A nanobody against a Panagrolaimus C-type lectin domain

The target is a C-type lectin domain-containing protein from Panagrolaimus.

Target sequence: MNWTQGEQYCQAFGAHLASIHSYDEIHFLGSFVYTAHMALWVGAFSNDGGNSWEWSDRTPWDFNPWSNGYPNMHANACGILWDASMGDWTCNNIRQIICKKPLTV

Starting nanobody, numbered sequentially rather than by an antibody scheme: EVQLVESGGGVVQPGGSLRLSCAASGSPVSELGSAWYRQAPGKQRELVALISRRGTTYSADSVKGRFTISRVNAKDTVYLQMNSLRPEDTALYYCYMLRWYDFDGVYYWGQGTLVTVSS

Co-folded model of the target and the binder:
Amino acid sequence: MNWTQGEQYCQAFGAHLASIHSYDEIHFLGSFVYTAHMALWVGAFSNDGGNSWEWSDRTPWDFNPWSNGYPNMHANACGILWDASMGDWTCNNIRQIICKKPLTV
Amino acid sequence: EVQLVESGGGVVQPGGSLRLSCAASGSPVSELGSAWYRQAPGKQRELVALISRRGTTYSADSVKGRFTISRVNAKDTVYLQMNSLRPEDTALYYCYMLRWYDFDGVYYWGQGTLVTVSS
């Protein structure tokens, strides 16, 4: 799935592509990357050429998930989780995804 | 080609300790993400611990505080120190390594080393 298809897939189950808000969370999500043996789409995106980033689930950008040297595309791009940190990548690339669902009250 | 050889498994009493080793050849371990997985009979393979290329670590909640992953780059070896072992830790333990090619991984599994915790 590309990033947009992945977000649509997650929303079909009442979820979004995963946002990342802590050291423990990025490493927990990183365990799925190791299981998949490839970088996975997460919910980060930029529509302003890489200048600002948002989570698709509309949660605050309150944690720095970036690998050293990232973001580096300087273009509209999507967040990809690898090696317990995030990079930016071409949103049309086909990958597996991580969905995150809010807790039900 | 990366090859992984595990050692250090065996039979140990509850509360005991074991240290698993995973020796890598064919690539420097400093260039690899590494993990230990385990699989008990009739269960799915589960992550035990991981160490990133930059050396950050994570352990599963079921083993947090008892198991520690580490890496010695000069020996091309990754370790799992297992303390305070319990019968539920009985499983086949697998070394896993991931070589990154941009955002794609080439993965490698060891053959597994058996850990049995019983009185």
């Amino acid at each position: 799935m590309n990033w947009t298809q992945g977000e649509q897939y997650c929303q079909a189950f009442g979820a979004h592509l995963a946002s990342i808000h802590s050291y423990d969370e990025i490493h927990f999500l990183g365990s799925f990357v190791y299981t998949a043996h490839m970088a996975l789409w997460v919910g980060a995106f930029s529509n302003d050429g890489g200048n600002s980033w948002e989570w698709s689930d509309r949660t605050p950008w309150d944690f720095n998930p970036w690998s050293n040297g990232y973001p580096n595309m300087h273009a509209n791009a999507c967040g990809i989780l690898w090696d317990a940190s995030m990079g930016d990548w071409t949103c049309n690339n086909i990958r597996q995804i991580i969905c995150k669902k809010p807790l039900t009250v | 080609e990366v090859q992984l050889v595990e050692s250090g498994g065996g039979v140990v009493q509850p509360g005991g300790s074991l240290r698993l080793s995973c020796a890598a050849s064919g690539s420097p371990v400093s260039e690899l993400g590494s993990a230990w997985y385990r699989q008990a009979p009739g269960k799915q393979r589960e992550l035990v611990a991981l160490i990133s290329r930059r050396g950050t670590t994570y352990s599963a909640d079921s083993v947090k505080g008892r198991f520690t992953i580490s890496r010695v780059n000069a020996k091309d070896t990754v370790y799992l120190q297992m303390n305070s072992l319990r019968p539920e830790d009985t499983a086949l333990y697998y070394c896993y390594m991931l070589r990154w090619y941009d955002f794609d991984g080439v993965y490698y599994w060891g053959q597994g080393t058996l850990v049995t915790v019983s009185s």

All structures and binding changes here are computer predictions, not laboratory measurements.

Variant 1. It seems that F103R and Y107H, placed in the starting design, are very unfavorable to predicted binding, and no reliable pose emerges. The binder's CDR3 residue Phe103 sat among target Ala39, Tyr70, Ile80, Trp82 and Trp89, while its Tyr107 lay against target His37. A charged arginine probably suits that hydrophobic pocket poorly, although His107 may contribute.

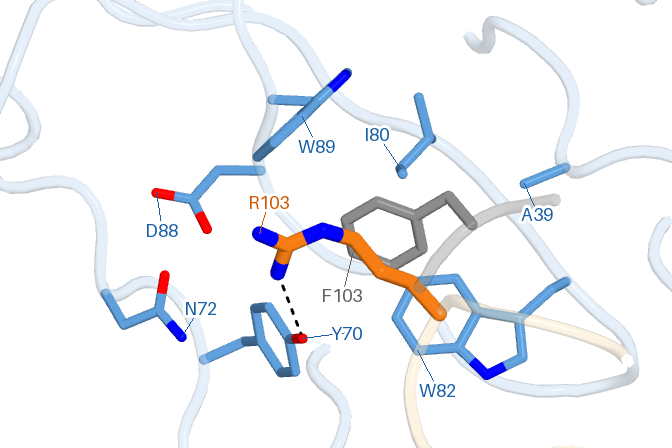
F103R near target Tyr70, Ile80, Trp82 and Trp89, with the old side chain gray, the new one orange and target residues blue. Only one of the repeated predictions is pictured each time, with dashes for its possible hydrogen bonds; the text follows the consensus of the predictions, so the two can differ.

Variant 2. With G33N, A35Q and G105S in place, the target is predicted to be engaged far worse than by the running best, with no dependable pose. In CDR1, Gly33 grazed target Tyr34 and Asp83, and Ala35 rested on that tyrosine. In CDR3, Gly105 made a main-chain hydrogen bond with target His37. Each mutation adds bulk close to the target, so crowding is plausible.

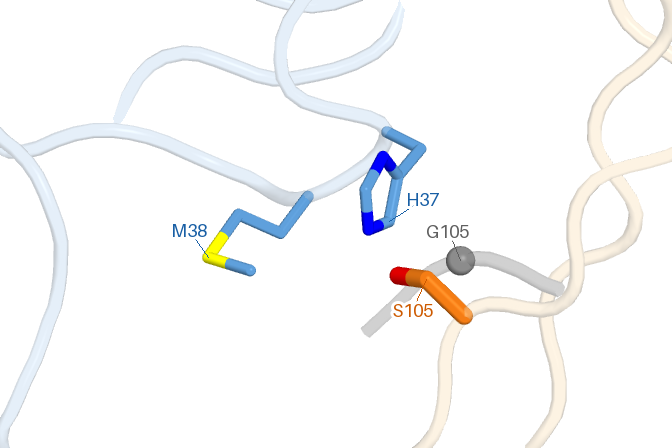
G105S beside target His37 and Met38, overlaid on the earlier pose.

Variant 3. If the binder undergoes L98M, D102N and Y107P, all in CDR3, its complex is expected to form more readily. Met98 keeps leucine's contacts with target Tyr34 and His37, Pro107 still meets His37, and Asn102 brushes target Trp89 as well as Trp82. The backbone hydrogen bond to target Tyr34 shifts from binder Ile51 to Ser34. Proline may stiffen the loop, but the contacts offer no clear explanation. All three mutations enter the running best.

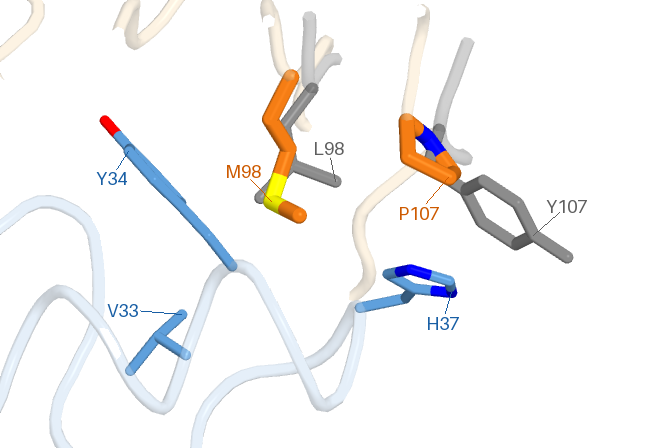
L98M and Y107P near target Val33, Tyr34 and His37.

Variant 4. Under R53L, Y58V and W100R, predicted binding is much worse, and the binder finds no convincing placement. In CDR2, Arg53 formed a salt bridge with target Asp83, and Tyr58 covered helical target residues Asp24, His27 and Phe28. In CDR3, Trp100 contacted target Val33, Met38, Trp82 and Asp83. Losing a charge pair and two aromatic surfaces at once leaves several possible causes.

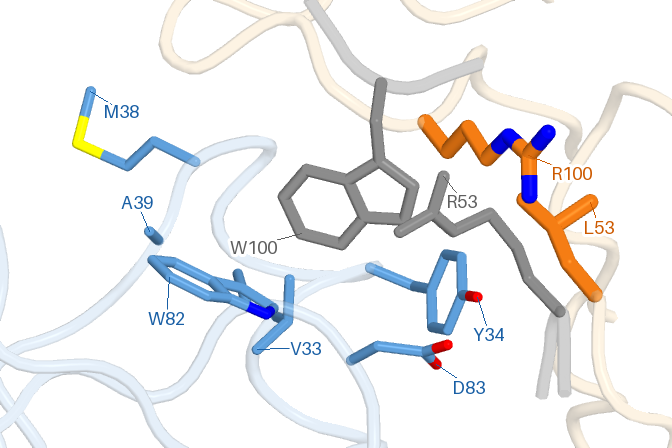
W100R and R53L near target Val33, Met38, Trp82 and Asp83.

Variant 5. T56S and V106I seem inconsequential for predicted binding. Like threonine, Ser56 in CDR2 touches target Tyr23 and His27 and hydrogen-bonds to the histidine, suggesting that the methyl group is dispensable. Neither residue at binder position 106 makes lasting contact with the target. Neither mutation is kept.

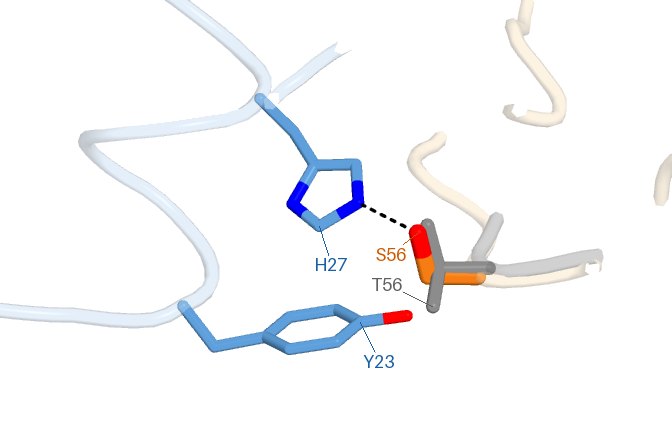
T56S beside target Tyr23 and His27.

Variant 6. With S52Q, F103L and P107Y in place, the modelled target is engaged far worse, and the pose becomes uncertain. Tyr107 merely restores the starting residue, so suspicion falls on the others. Glutamine may not fit where the small CDR2 residue Ser52 met target Asp83, and leucine cannot reproduce the flat ring of binder Phe103 in the aromatic pocket.

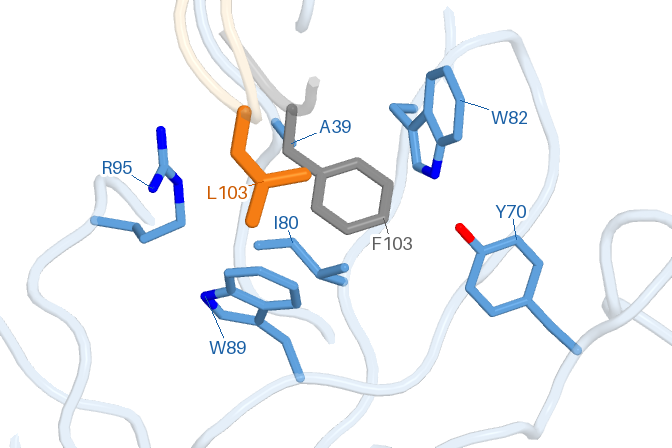
F103L among target Ala39, Tyr70, Ile80, Trp82 and Trp89.

Variant 7. If the binder undergoes G33L and Y96I, the complex is predicted to form much less readily, with no trustworthy pose. Tyr96 in CDR3 both leaned on target Tyr34 and hydrogen-bonded to its backbone, a bond that isoleucine's side chain cannot make. Binder Leu33 may also be too large and nonpolar beside target Asp83.

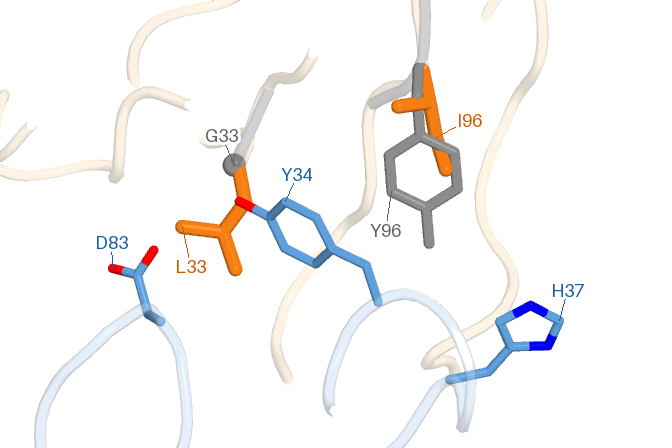
G33L and Y96I near target Tyr34, His37 and Asp83, overlaid on the earlier pose.

Variant 8. Under S52K and T57I, both in CDR2, computed binding is far worse and the orientation is unresolved. Lysine might seem a natural partner for target Asp83, but binder Arg53 already pairs with it, and the space occupied by Ser52 may be too tight. Binder Thr57 bonded to target Tyr23 through its backbone, which isoleucine could disturb indirectly.

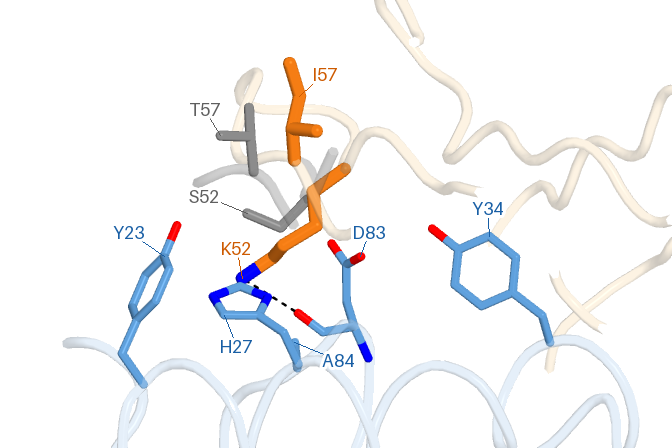
S52K and T57I near target Tyr23, His27, Tyr34 and Asp83.

Variant 9. Y58F and M98L, placed in the running best, appear favorable to predicted binding. Phe58 stays on target His27 and Phe28, trading Asp24 for Ser31, while Leu98 keeps the same partners as methionine. Binder Leu50 and Ile51 recover their contacts with target Tyr34, binder Tyr37 regains a hydrogen bond to target Thr35, and two backbone hydrogen bonds elsewhere disappear. Better seating on the helix may explain the gain. Both mutations carry forward.

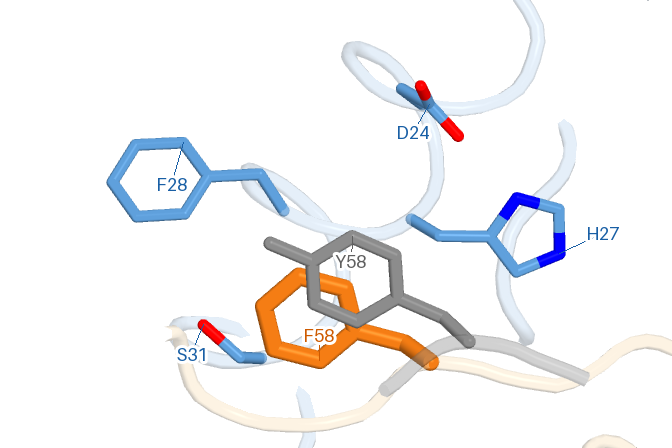
Y58F against target Asp24, His27, Phe28 and Ser31.

Variant 10. With S34V and W100Y in place, the target is expected to be engaged far worse, and no firm pose is found. Ser34 in CDR1 only skimmed target Tyr34, whereas binder Trp100 reached from target Val33 and Met38 to Trp82 and Asp83. Tyrosine's smaller ring may not span that gap, though Val34 could also distort CDR1.

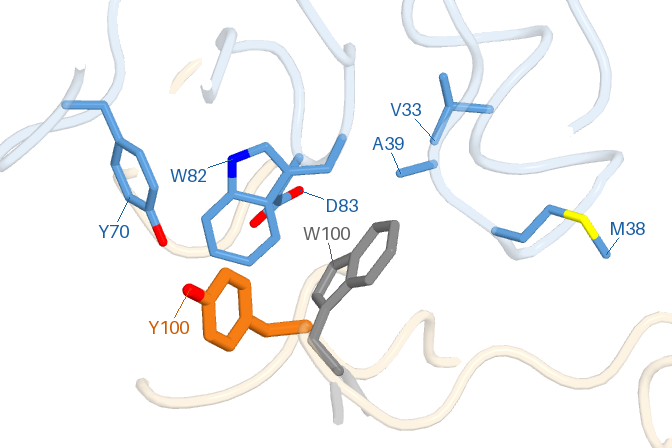
W100Y near target Val33, Met38, Trp82 and Asp83, overlaid on the earlier pose.

Variant 11. If the binder undergoes I51V and F58V, the modelled complex forms less readily. Val58 retains target His27 but loses Phe28 and Ser31, and Val51 lacks its predecessor's backbone hydrogen bond to target Tyr34. Binder Thr56 and Thr57 also lose their hydrogen bonds to the helix, suggesting that this stretch of CDR2 loosens as a whole.

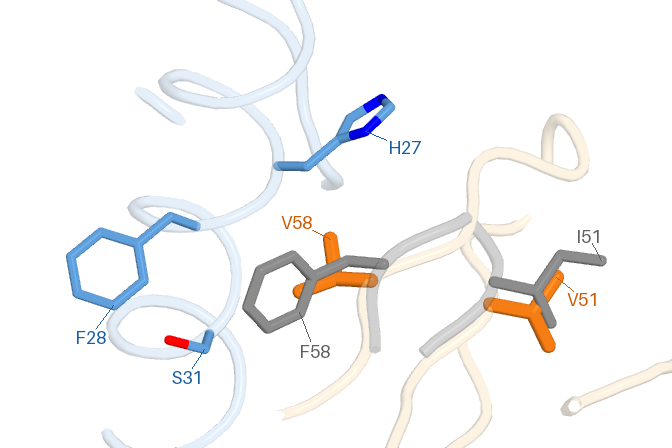
F58V and I51V, with target His27, Phe28 and Ser31.

Variant 12. Under F58M and P107L, predicted binding is far worse, without a credible pose. Methionine replaces the ring lying on target His27 and Phe28, and leucine replaces the proline against target His37. Since a pose survived with valine at binder position 58, Leu107 is a reasonable suspect, but it is not tested alone.

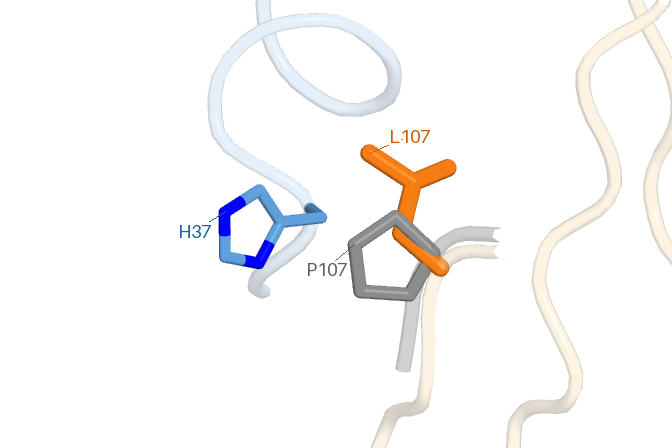
P107L beside target His37, overlaid on the earlier pose.

Variant 13. It seems that L50N and F58G are unfavorable to computed binding. Asn50 in CDR2 gives up leucine's contact with target Ser31 but hydrogen-bonds to target His27 and Tyr34, while Gly58 scarcely reaches His27. Binder Tyr37, Leu47 and Ile51 also lose contacts with the helix. The new polar bonds apparently do not make up for the lost packing.

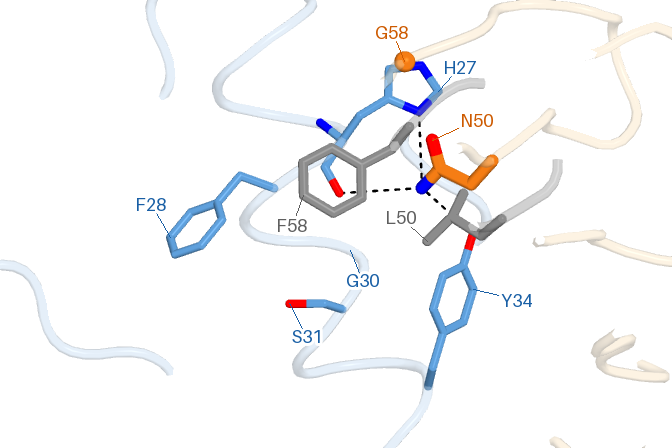
L50N and F58G near target His27, Phe28, Ser31 and Tyr34.

Variant 14. With S52L and L98V in place, the target is predicted to be engaged much worse, and no settled pose results. Valine may be too short to reach target Tyr34 and His37 as leucine and methionine did. Leu52 again puts bulk beside target Asp83. Polar, charged and nonpolar replacements for binder Ser52 have now all fared badly, which points to size, although each came with other mutations.

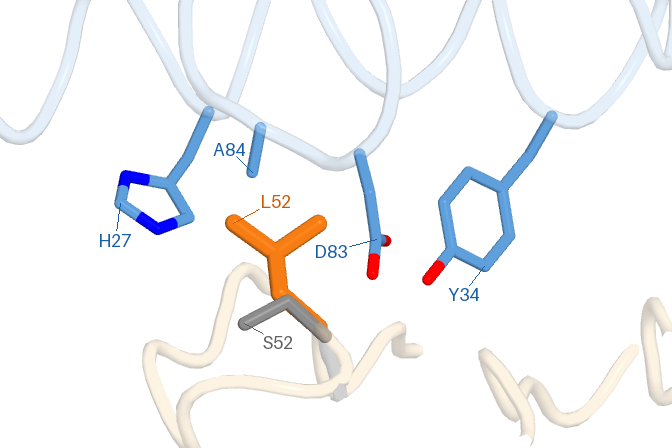
S52L near target His27, Tyr34, Asp83 and Ala84, overlaid on the earlier pose.

Variant 15. If the binder undergoes G33S and F58Y, the complex is expected to form more readily. Where glycine hardly made contact, Ser33 packs against target Tyr34 and hydrogen-bonds to target Asp83. Tyr58 keeps target His27 and Phe28 but drops Ser31. The serine is the likelier source of the gain, perhaps because it supplies a donor without the bulk of asparagine or leucine. Both mutations join the running best.

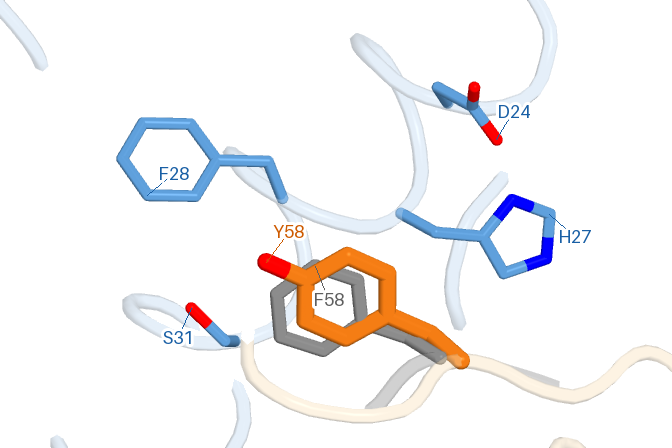
F58Y against target Asp24, His27, Phe28 and Ser31.

Variant 16. Under R53L and F103L, modelled binding is far worse and the binder cannot be placed reliably. Leu53 cannot form the salt bridge with target Asp83, and Leu103 offers no ring to target Tyr70, Trp82 and Trp89. Both appeared in earlier variants that lost their pose, but their separate costs remain unknown.

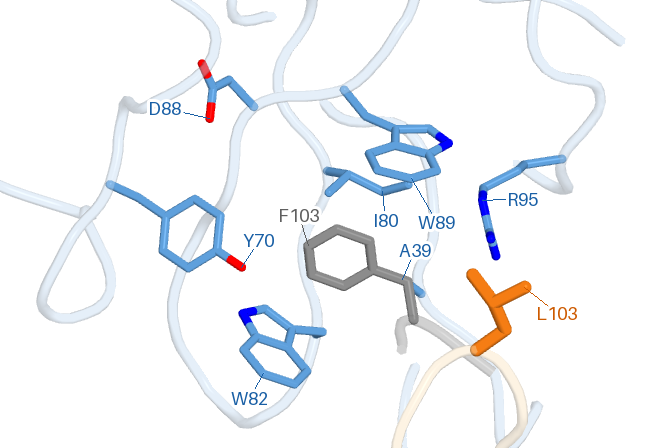
F103L among target Tyr70, Ile80, Trp82 and Trp89, overlaid on the earlier pose.

Variant 17. Y58S, W100L and G105Y appear highly unfavorable to predicted binding, leaving no well-defined pose. The binder loses one ring against target His27 and Phe28 and another against target Met38 and Trp82. It also gains a large side chain where its backbone bonded to target His37. Any of these could be responsible.

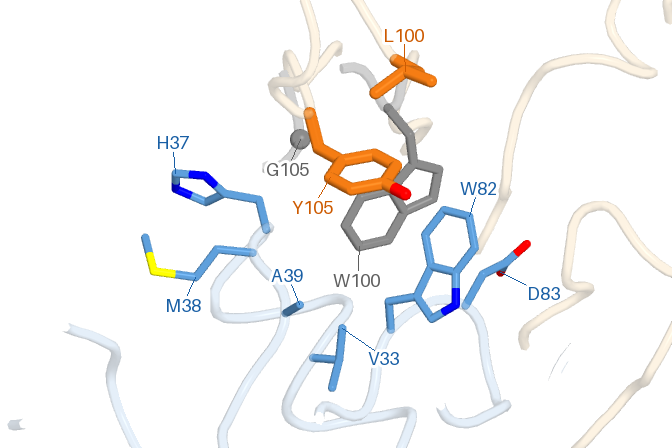
G105Y and W100L near target His37, Met38 and Trp82, overlaid on the earlier pose.

The best design overall is variant 15, which has a confidently modelled interface and is predicted to bind far better than the start. With positions 58 and 98 back at their original residues, its net mutations are G33S, D102N and Y107P.

Final sequence: EVQLVESGGGVVQPGGSLRLSCAASGSPVSELSSAWYRQAPGKQRELVALISRRGTTYSADSVKGRFTISRVNAKDTVYLQMNSLRPEDTALYYCYMLRWYNFDGVPYWGQGTLVTVSS

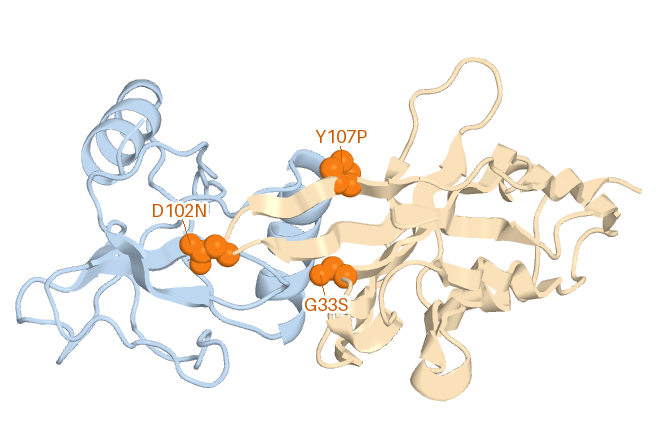
The final complex, with the target pale blue, the binder pale orange and side chains that differ from the start as orange spheres.

The predictions favor a binder that fills this target's hydrophobic surfaces with rings: Phe103 in the pocket lined by target Tyr70, Ile80, Trp82 and Trp89, Trp100 against target Met38 and Trp82, and tyrosine or phenylalanine at position 58 on target His27 and Phe28. Around target Tyr34, they favor binder Leu50, Tyr96 and leucine or methionine at position 98, with Pro107 against neighboring target His37.

The preferred polar contacts are salt bridges from binder Arg53 to target Asp83 and from binder Asp104 to target Arg95 (the latter never varied), plus hydrogen bonds from binder Ser33 to target Asp83 and from threonine or serine at position 56 to target His27. The models argue against shrinking or charging the aromatic anchors, removing Arg53, enlarging binder Ala35, Ser52 or Gly105, or going beyond serine at position 33. Because mutations always came in groups, each of these preferences is an inference.